Nanobody design against the UPF0352 protein SAMN02745724_03613

The nanobody covers a mostly helical surface of SAMN02745724_03613, a UPF0352 protein from Alteromonadales. The site takes in the target's N-terminal loop, the helix that follows it and a helical stretch near the C terminus. All structures and shifts in binding described here are computed predictions, with no measurement to confirm them.

Target sequence: MPILSKYTNKEVETIIDELIGVLSKHKAPVDLSLMCLGNAITHIVKEHVPEPQRAELTKNFANVLTQSVK

Starting nanobody sequence: QVQLQESGGGLEQPGGSLRLSCATSGVTGWILAIGWYRQAPGKQRELVATFVSYYEIEYADFVEGRFTISRDNAKNTVYLQMNGLRPEDTAVYYCHADLFDFRRRRSDDYWGQGTQVTVSS

Backbone model:
Amino acid sequence: MPILSKYTNKEVETIIDELIGVLSKHKAPVDLSLMCLGNAITHIVKEHVPEPQRAELTKNFANVLTQSVK
Amino acid sequence: QVQLQESGGGLEQPGGSLRLSCATSGVTGWILAIGWYRQAPGKQRELVATFVSYYEIEYADFVEGRFTISRDNAKNTVYLQMNGLRPEDTAVYYCHADLFDFRRRRSDDYWGQGTQVTVSS
């Protein structure tokens, strides 16, 4: 039984770099970038998270994001 | 600084119950997993029960429905309710968290100091 992080740092970093790279390729300014990312987050949450848990999950996500950008 | 503090361990008879608590503090990252592992003398640390996302739970097969993980977000505390205790449940129980830091783009594992559970027969 291993004690392992759910995802490797390399795997996560690769995905993050590709996401940012798409926005950079399109030269998306901040407002367009946030529009696209916000819609993508909305889609993923609605597709995968059962409705009763969506509000608390997204509140927690927003709190973590707020702290991370300070 | 992230801190995990376990409590609630002790000595119990077979068939008895204990409730473990893990108080968390300093958690500012995204929780990928939070839950309980155990380690018996001479054995490797093994998963007992964990939240693997905000709403999904994973239990080890040996739990066989006897343990229930729960959380109280207002108290920043994760619980392990242990019923039907057996001598083979004797171990040090550790609180574990896997936290992702949005700023650093990495996750790290965090462990408590452990709480001893002893089930005598």
């Amino acid at each position: 039984m291993p004690i392992l992080s759910k995802y490797t740092n390399k795997e996560v970093e690769t995905i993050i770099d590709e996401l940012i790279g798409v926005l950079s390729k399109h030269k998306a300014p901040v407002d367009l970038s946030l529009m696209c990312l916000g819609n993508a987050i909305t889609h993923i949450v609605k597709e995968h998270v059962p409705e009763p848990q969506r509000a608390e999950l997204t509140k927690n996500f927003a709190n973590v994001l707020t702290q991370s950008v300070k | 600084q992230v801190q995990l503090q376990e409590s609630g361990g002790g000595l119990e008879q077979p068939g008895g119950s204990l409730r473990l608590s893990c108080a968390t503090s300093g958690v500012t990252g995204w929780i990928l997993a939070i839950g309980w592992y155990r380690q018996a003398p001479g054995k490797q640390r093994e998963l007992v029960a964990t939240f693997v996302s905000y709403y999904e739970i994973e239990y080890a097969d040996f739990v066989e429905g006897r343990f229930t993980i729960s959380r109280d977000n207002a108290k920043n505390t994760v619980y392990l309710q242990m019923n039907g205790l057996r001598p083979e449940d004797t171990a040090v129980y550790y609180c574990h968290a896997d936290l992702f830091d949005f700023r650093r783009r990495r996750s790290d594992d965090y462990w408590g100091q452990g709480t001893q559970v002893t089930v005598s027969s």

Residues are numbered sequentially along each chain, without an antibody numbering scheme. Every change is in the binder, and each trial is built on and compared with the running best, initially the starting design.

Trial 1 changes phenylalanine 100 to leucine, phenylalanine 102 to isoleucine and serine 107 to tyrosine, all in CDR3. Phe100 touches target Val12, Phe102 lies against target Phe61, Val64, Leu65 and Ser68, and Ser107 hydrogen-bonds to target Ser5 and, through its backbone, Asn9. The variant scores far below the starting design. It cannot be placed reliably on the target, and no single change can be blamed.

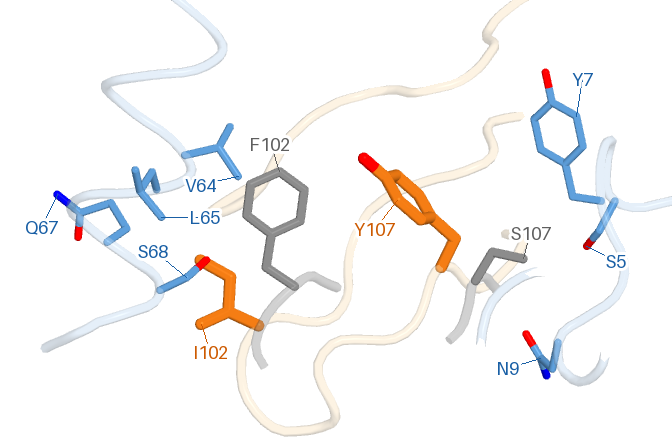
Serine 107 to tyrosine and phenylalanine 102 to isoleucine, overlaid on the earlier pose, with old side chains gray, new ones orange and target residues, including Ser5, Asn9, Val64 and Leu65, blue. In every panel, a dashed line is a polar contact in that particular model; only those that persist from model to model count as bonds in the text.

Trial 2 changes tyrosine 54 to glutamine in CDR2 and phenylalanine 102 to tyrosine. Tyr54 rests on target Glu56 and Leu57 and hydrogen-bonds to the glutamate, while Phe102 covers the patch around target Phe61. Predicted binding is much weaker, and the modelled complex is uncertain. Removing a ring at 54 or bringing a hydroxyl to a largely nonpolar patch could each be costly.

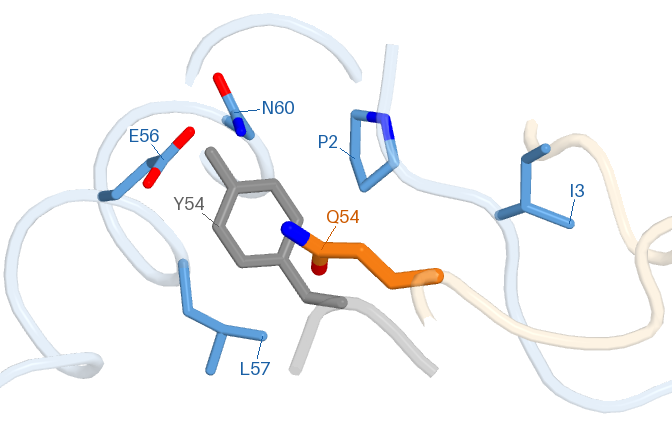
Tyrosine 54 to glutamine, shown with target residues including Glu56, Leu57 and Asn60.

Trial 3 pairs phenylalanine 102 to isoleucine, over the same patch, with arginine 105 to methionine. Arg105, in CDR3, lies along target Ile16 and forms a salt bridge with target Asp17. The variant is far inferior by the score. No dependable binding geometry emerges, though the loss of the ring or of the positive charge is a plausible cause.

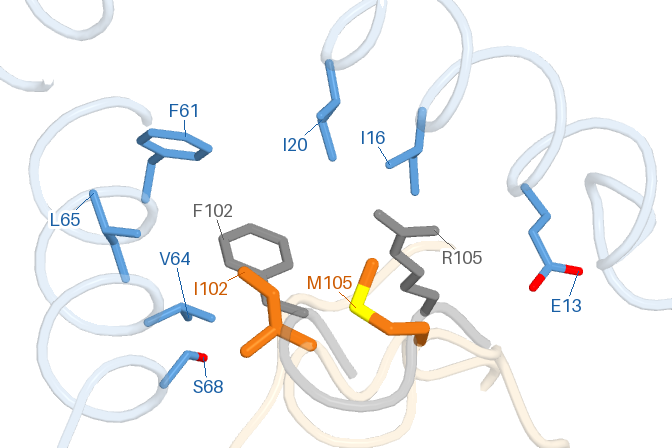
Arginine 105 to methionine and phenylalanine 102 to isoleucine, overlaid on the earlier pose near target Glu13, Ile16, Phe61 and Val64.

Trial 4 changes serine 107 to leucine, removing the hydroxyl from a residue that bonds to target Ser5 and Asn9. Predicted binding is stronger, and this becomes the running best. Leu107 keeps the backbone bond to Asn9 and settles against target Tyr7, Thr8 and Asn9. Binder Leu32 now meets target Tyr7, binder Tyr37 and His96 engage target Leu4, and binder Tyr37 and Trp111 leave target Ile3. Leucine probably fills the space where the target's loop joins its helix better than serine does.

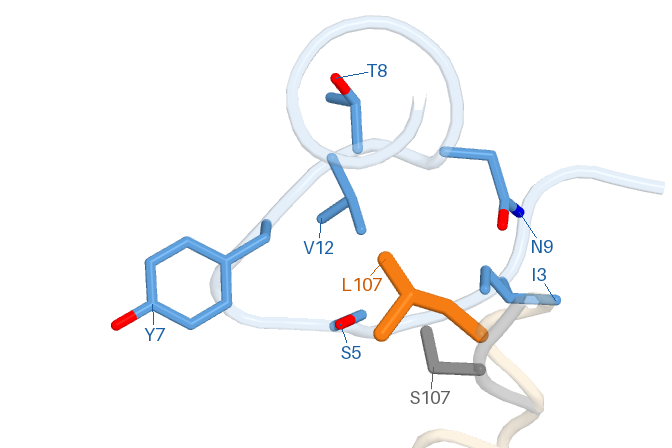
Serine 107 to leucine, with target Ser5, Tyr7, Thr8 and Asn9.

Trial 5 changes only phenylalanine 102 to valine, replacing the ring that spans target Phe61, Val64, Leu65 and Ser68. It scores far below the running best. Val102 reaches only Ser68, binder Trp30 trades target Leu57 and Asn60 for Leu65, and binder Arg103 loses its bond to the backbone of target Gln67. Valine appears too short to cover this hydrophobic face of the helix.

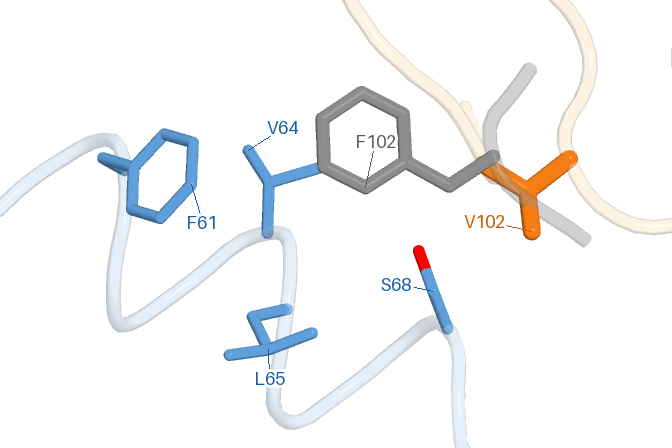
Phenylalanine 102 to valine, with target Phe61, Val64, Leu65 and Ser68.

Trial 6 changes valine 52 to isoleucine in CDR2 and phenylalanine 102 to leucine. The backbone of Val52 hydrogen-bonds to target Lys6, and Phe102 sits on its helical patch. Predicted binding is much weaker. Ile52 touches Lys6 without the bond, Leu102 retains only target Ser68, and binder Trp30 and Arg103 lose the same contacts as in trial 5. The resemblance suggests that even a larger aliphatic side chain cannot replace the ring, although Ile52 may share the blame.

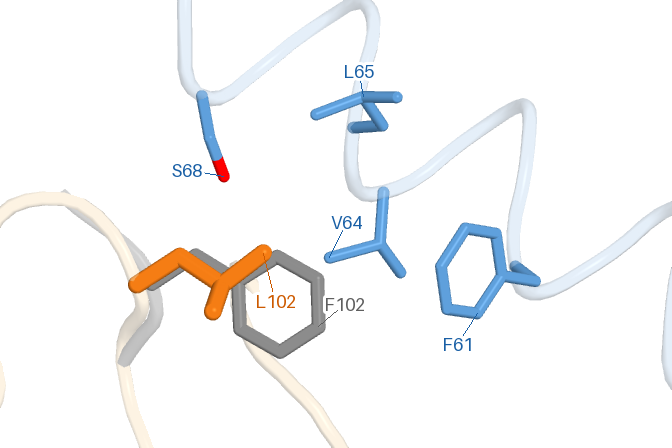
Phenylalanine 102 to leucine, with target Phe61, Val64, Leu65 and Ser68.

Trial 7 changes leucine 32 to histidine in CDR1, phenylalanine 102 to arginine and arginine 103 to glycine. Leu32 contacts target Tyr7, Phe102 covers the target's Phe61 patch, and Arg103 bonds to the backbone of target Gln67 and Ser68. By the score, the result is far inferior. Its placement is too uncertain to show contacts, but a charge on the nonpolar patch, a more polar neighbor for Tyr7 and a more flexible CDR3 could all contribute.

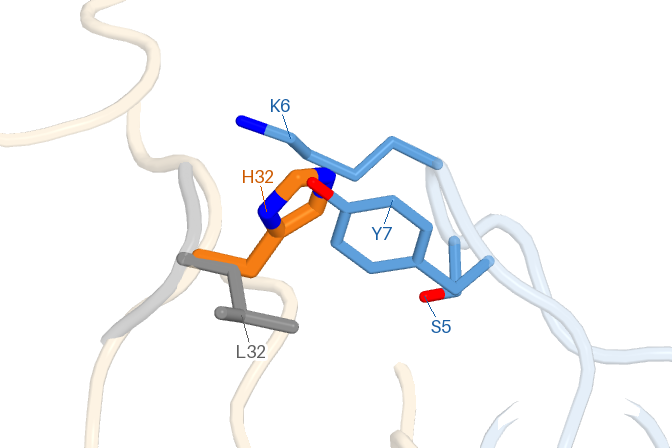
Leucine 32 to histidine, overlaid on the earlier pose beside target Ser5, Lys6 and Tyr7.

Trial 8 changes glycine 29 to valine in CDR1 and aspartate 109 to asparagine in CDR3. Gly29 grazes target Val64, while Asp109 contacts target Ile3 and Leu4 and bonds to the Leu4 backbone. The variant scores above the running best, and both changes are carried forward. Val29 still only grazes Val64, and Asn109 just brushes target Ile3 and Ser5. Binder Val27 and Thr28 now reach target Gln67, with Thr28 also on Ser68. That added CDR1 contact may outweigh contacts lost at target Leu4 and Val49, but neither change can be credited alone.

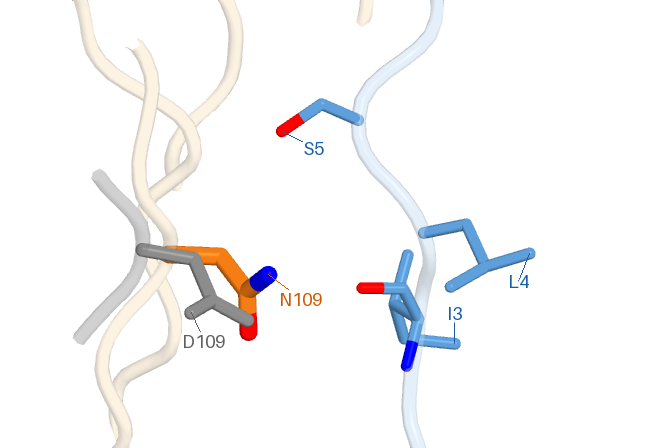
Aspartate 109 to asparagine, with target Ile3, Leu4 and Ser5.

Trial 9 changes tyrosine 55 to phenylalanine in CDR2. Tyr55 leans on target Pro50 and Gln53 and hydrogen-bonds to the backbone of target His48. Predicted binding is about the same, so tyrosine stays. Phe55 lies against target Val49, Gln53 and Leu57, and this more nonpolar contact may offset the missing hydrogen bond.

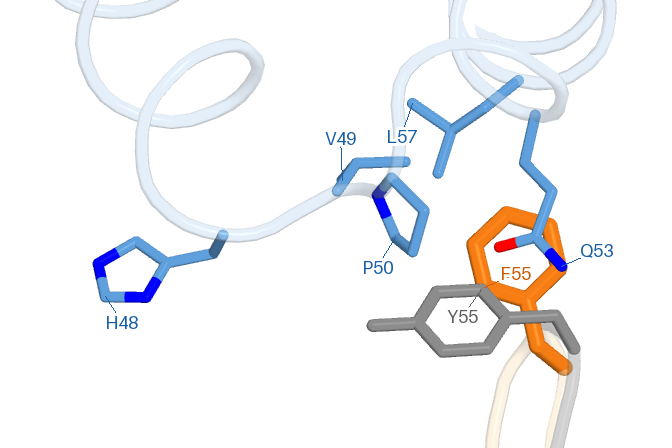
Tyrosine 55 to phenylalanine, with target His48, Val49, Pro50, Gln53 and Leu57.

Trial 10 changes valine 29 to tryptophan, tyrosine 54 to phenylalanine and asparagine 109 to arginine. Val29 skims target Val64, Asn109 skims target Ile3 and Ser5, and Tyr54 touches target Leu57 and bonds to the Glu56 backbone. The combination is superior by the score and becomes the running best. Phe54 lies across target Glu56, Leu57 and Asn60, Arg109 rests on target Ser5, and Trp29 remains peripheral, while binder Leu107 loses a contact with target Val12. Closer packing at 54 or 109 may explain the gain, but the effects are not separated.

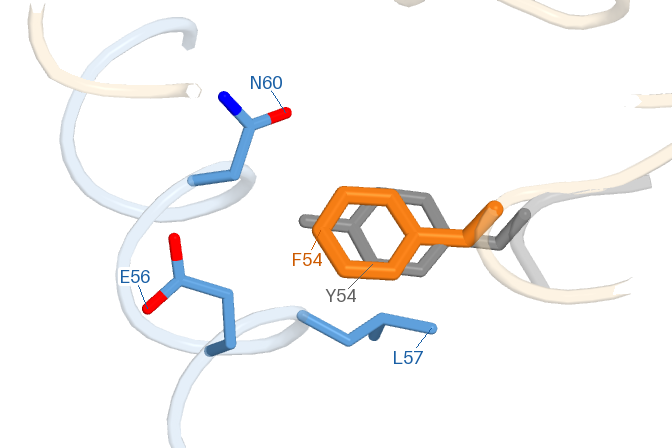
Tyrosine 54 to phenylalanine, with target Glu56, Leu57 and Asn60.

Trial 11 changes tryptophan 30 to phenylalanine in CDR1, where Trp30 covers target Leu57, Asn60 and Phe61. The variant scores about level with the running best and is not kept. Phe30 holds only Phe61, and binder Arg109 replaces Asp98 as a hydrogen-bond partner of target Ser5. A smaller ring seems adequate here, perhaps because it still reaches Phe61.

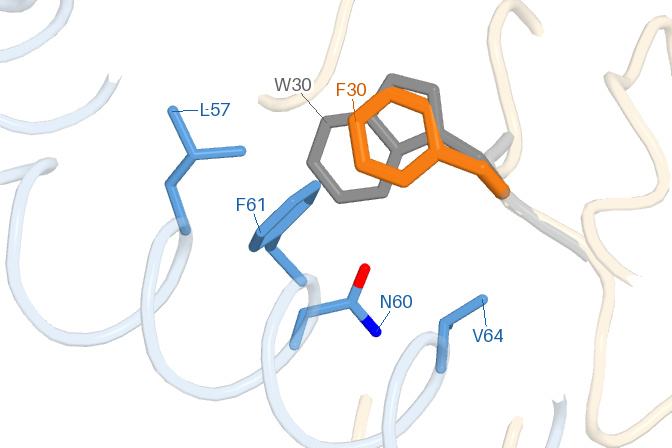
Tryptophan 30 to phenylalanine, with target Leu57, Asn60, Phe61 and Val64.

Trial 12 changes aspartate 98 to asparagine and arginine 106 to glutamine, both in CDR3. Asp98 touches and hydrogen-bonds to target Ser5, and Arg106 lightly brushes target Asn9. Predicted binding is essentially unchanged, and the running best stands. Asn98 bonds to the backbone of target Leu4 and Lys6 and rests against Lys6, while Gln106 makes no lasting contact. One polar grip on the loop apparently substitutes for another.

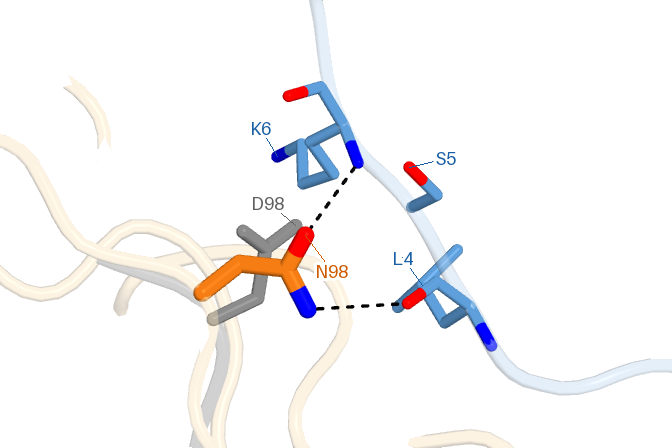
Aspartate 98 to asparagine, with target Leu4, Ser5 and Lys6.

Trial 13 changes histidine 96 to isoleucine at the base of CDR3, where His96 only just reaches target Ile3. It scores far below the running best. Ile96 grazes target Leu4, which hardly explains so large a drop. The effect may be indirect, through the shape of CDR3: binder Leu107 leaves target Thr8 and Asn9, and binder Asp98 shifts its bond to the backbone of target Ser5, even as binder Phe102 gains contact with target Leu65 and Ser68.

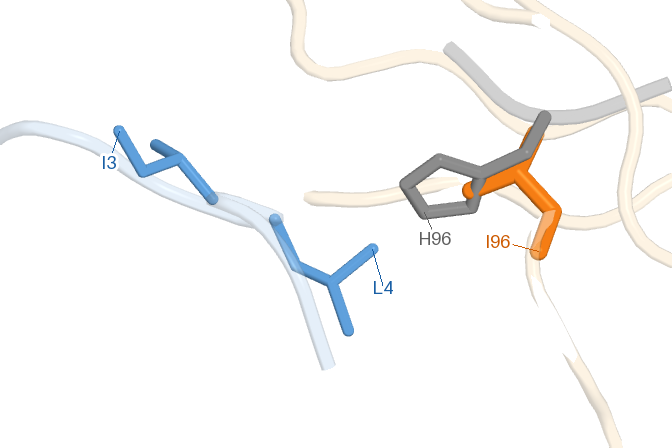
Histidine 96 to isoleucine, with target Ile3 and Leu4.

Trial 14 changes leucine 32 to tryptophan, valine 52 to tyrosine and arginine 105 to valine. Leu32 touches target Tyr7, Val52 has its backbone bond to target Lys6, and Arg105 engages target Ile16 and Asp17. Predicted binding is much weaker. Trp32 meets target Lys6 and Tyr7, Tyr52 touches Lys6 without the bond, and Val105 sits on target Glu13 and Ile16 with no salt bridge. Binder Val27 and Thr28 also leave target Gln67 and Ser68. Any of these losses could matter.

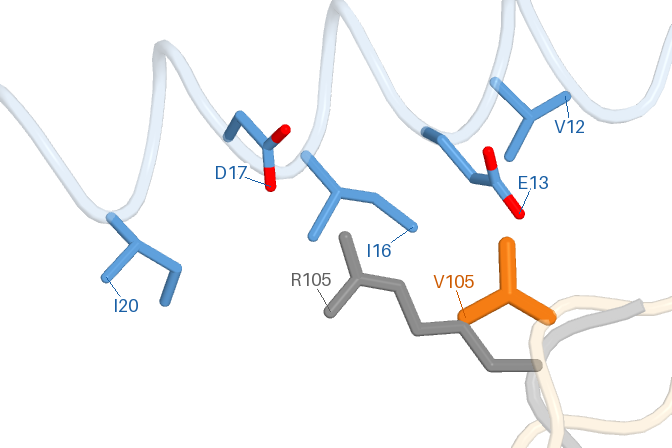
Arginine 105 to valine, with target residues including Glu13, Ile16 and Asp17.

Trial 15 combines valine 52 to tyrosine with tyrosine 55 to arginine. Val52 bonds to target Lys6, and Tyr55 lies against target Pro50 and Gln53. The pair is far inferior by the score. Arg55 trades that packing for a salt bridge with target Glu56, and Tyr52 again touches Lys6 without bonding. Binder Val27 and Thr28 lose their contacts as in trial 14, which casts suspicion on the shared, bulky Tyr52 without isolating it.

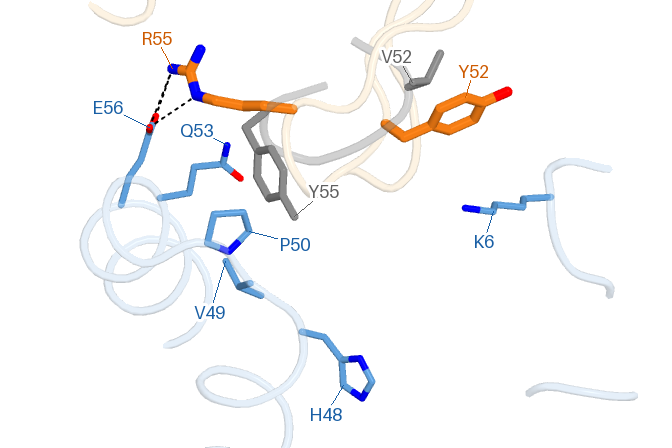
Tyrosine 55 to arginine and valine 52 to tyrosine, with target Lys6, Pro50, Gln53 and Glu56.

Trial 16 changes arginine 106 to tyrosine, at a position in faint contact with target Asn9. The variant is comparable by the score and is not adopted. Tyr106 lies more fully against Asn9, and binder Tyr55 picks up target Val49, suggesting that extra contact at these edges adds little.

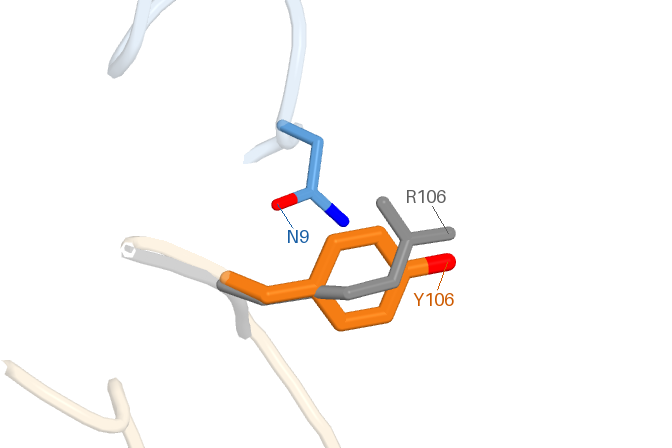
Arginine 106 to tyrosine, with target Asn9.

The overall best is the design from trial 10, whose predicted binding is far stronger than the starting design's and whose interface is modelled with confidence. Its net changes are glycine 29 to tryptophan, tyrosine 54 to phenylalanine, serine 107 to leucine and aspartate 109 to arginine.

Final nanobody sequence: QVQLQESGGGLEQPGGSLRLSCATSGVTWWILAIGWYRQAPGKQRELVATFVSFYEIEYADFVEGRFTISRDNAKNTVYLQMNGLRPEDTAVYYCHADLFDFRRRRLDRYWGQGTQVTVSS

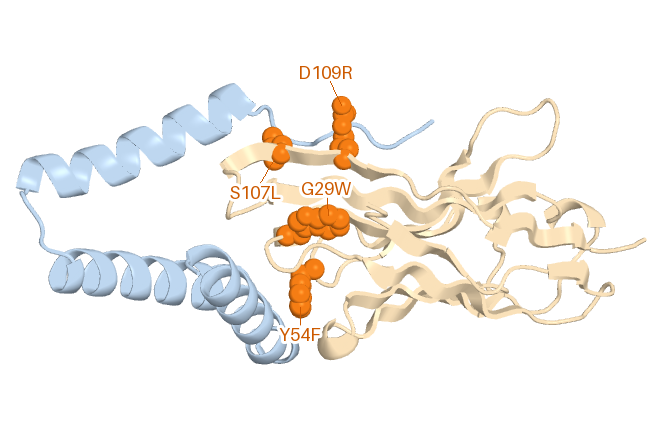
The whole final complex, with the target pale blue, the binder pale orange and side chains that differ from the start as orange spheres.

The predictions favor aromatic rings along the target's C-terminal helix. The clearest case is binder Phe102 over target Phe61 and Val64: every variant replacing it scores far lower, though only valine is tested alone. Beside it, binder position 30 accepts tryptophan or phenylalanine, 55 accepts tyrosine or phenylalanine, and Phe54 belongs to a favored combination with Trp29 and Arg109. Binder Val27 and Thr28 extend the contact to target Gln67 and Ser68.

Toward the target's N terminus, the predictions favor leucine at binder 107 against target Tyr7, Thr8 and Asn9, histidine at binder 96, and a hydrogen-bonding side chain at binder 98, while 106 is tolerant. On the less direct evidence of combined changes, they also favor keeping binder Leu32 on target Tyr7, Val52 bonded to target Lys6, Phe100 on target Val12 and Ile16, and Arg105 paired with target Asp17. They argue against aliphatic or more polar replacements at binder 102, isoleucine at 96 and, more tentatively, added bulk at 52.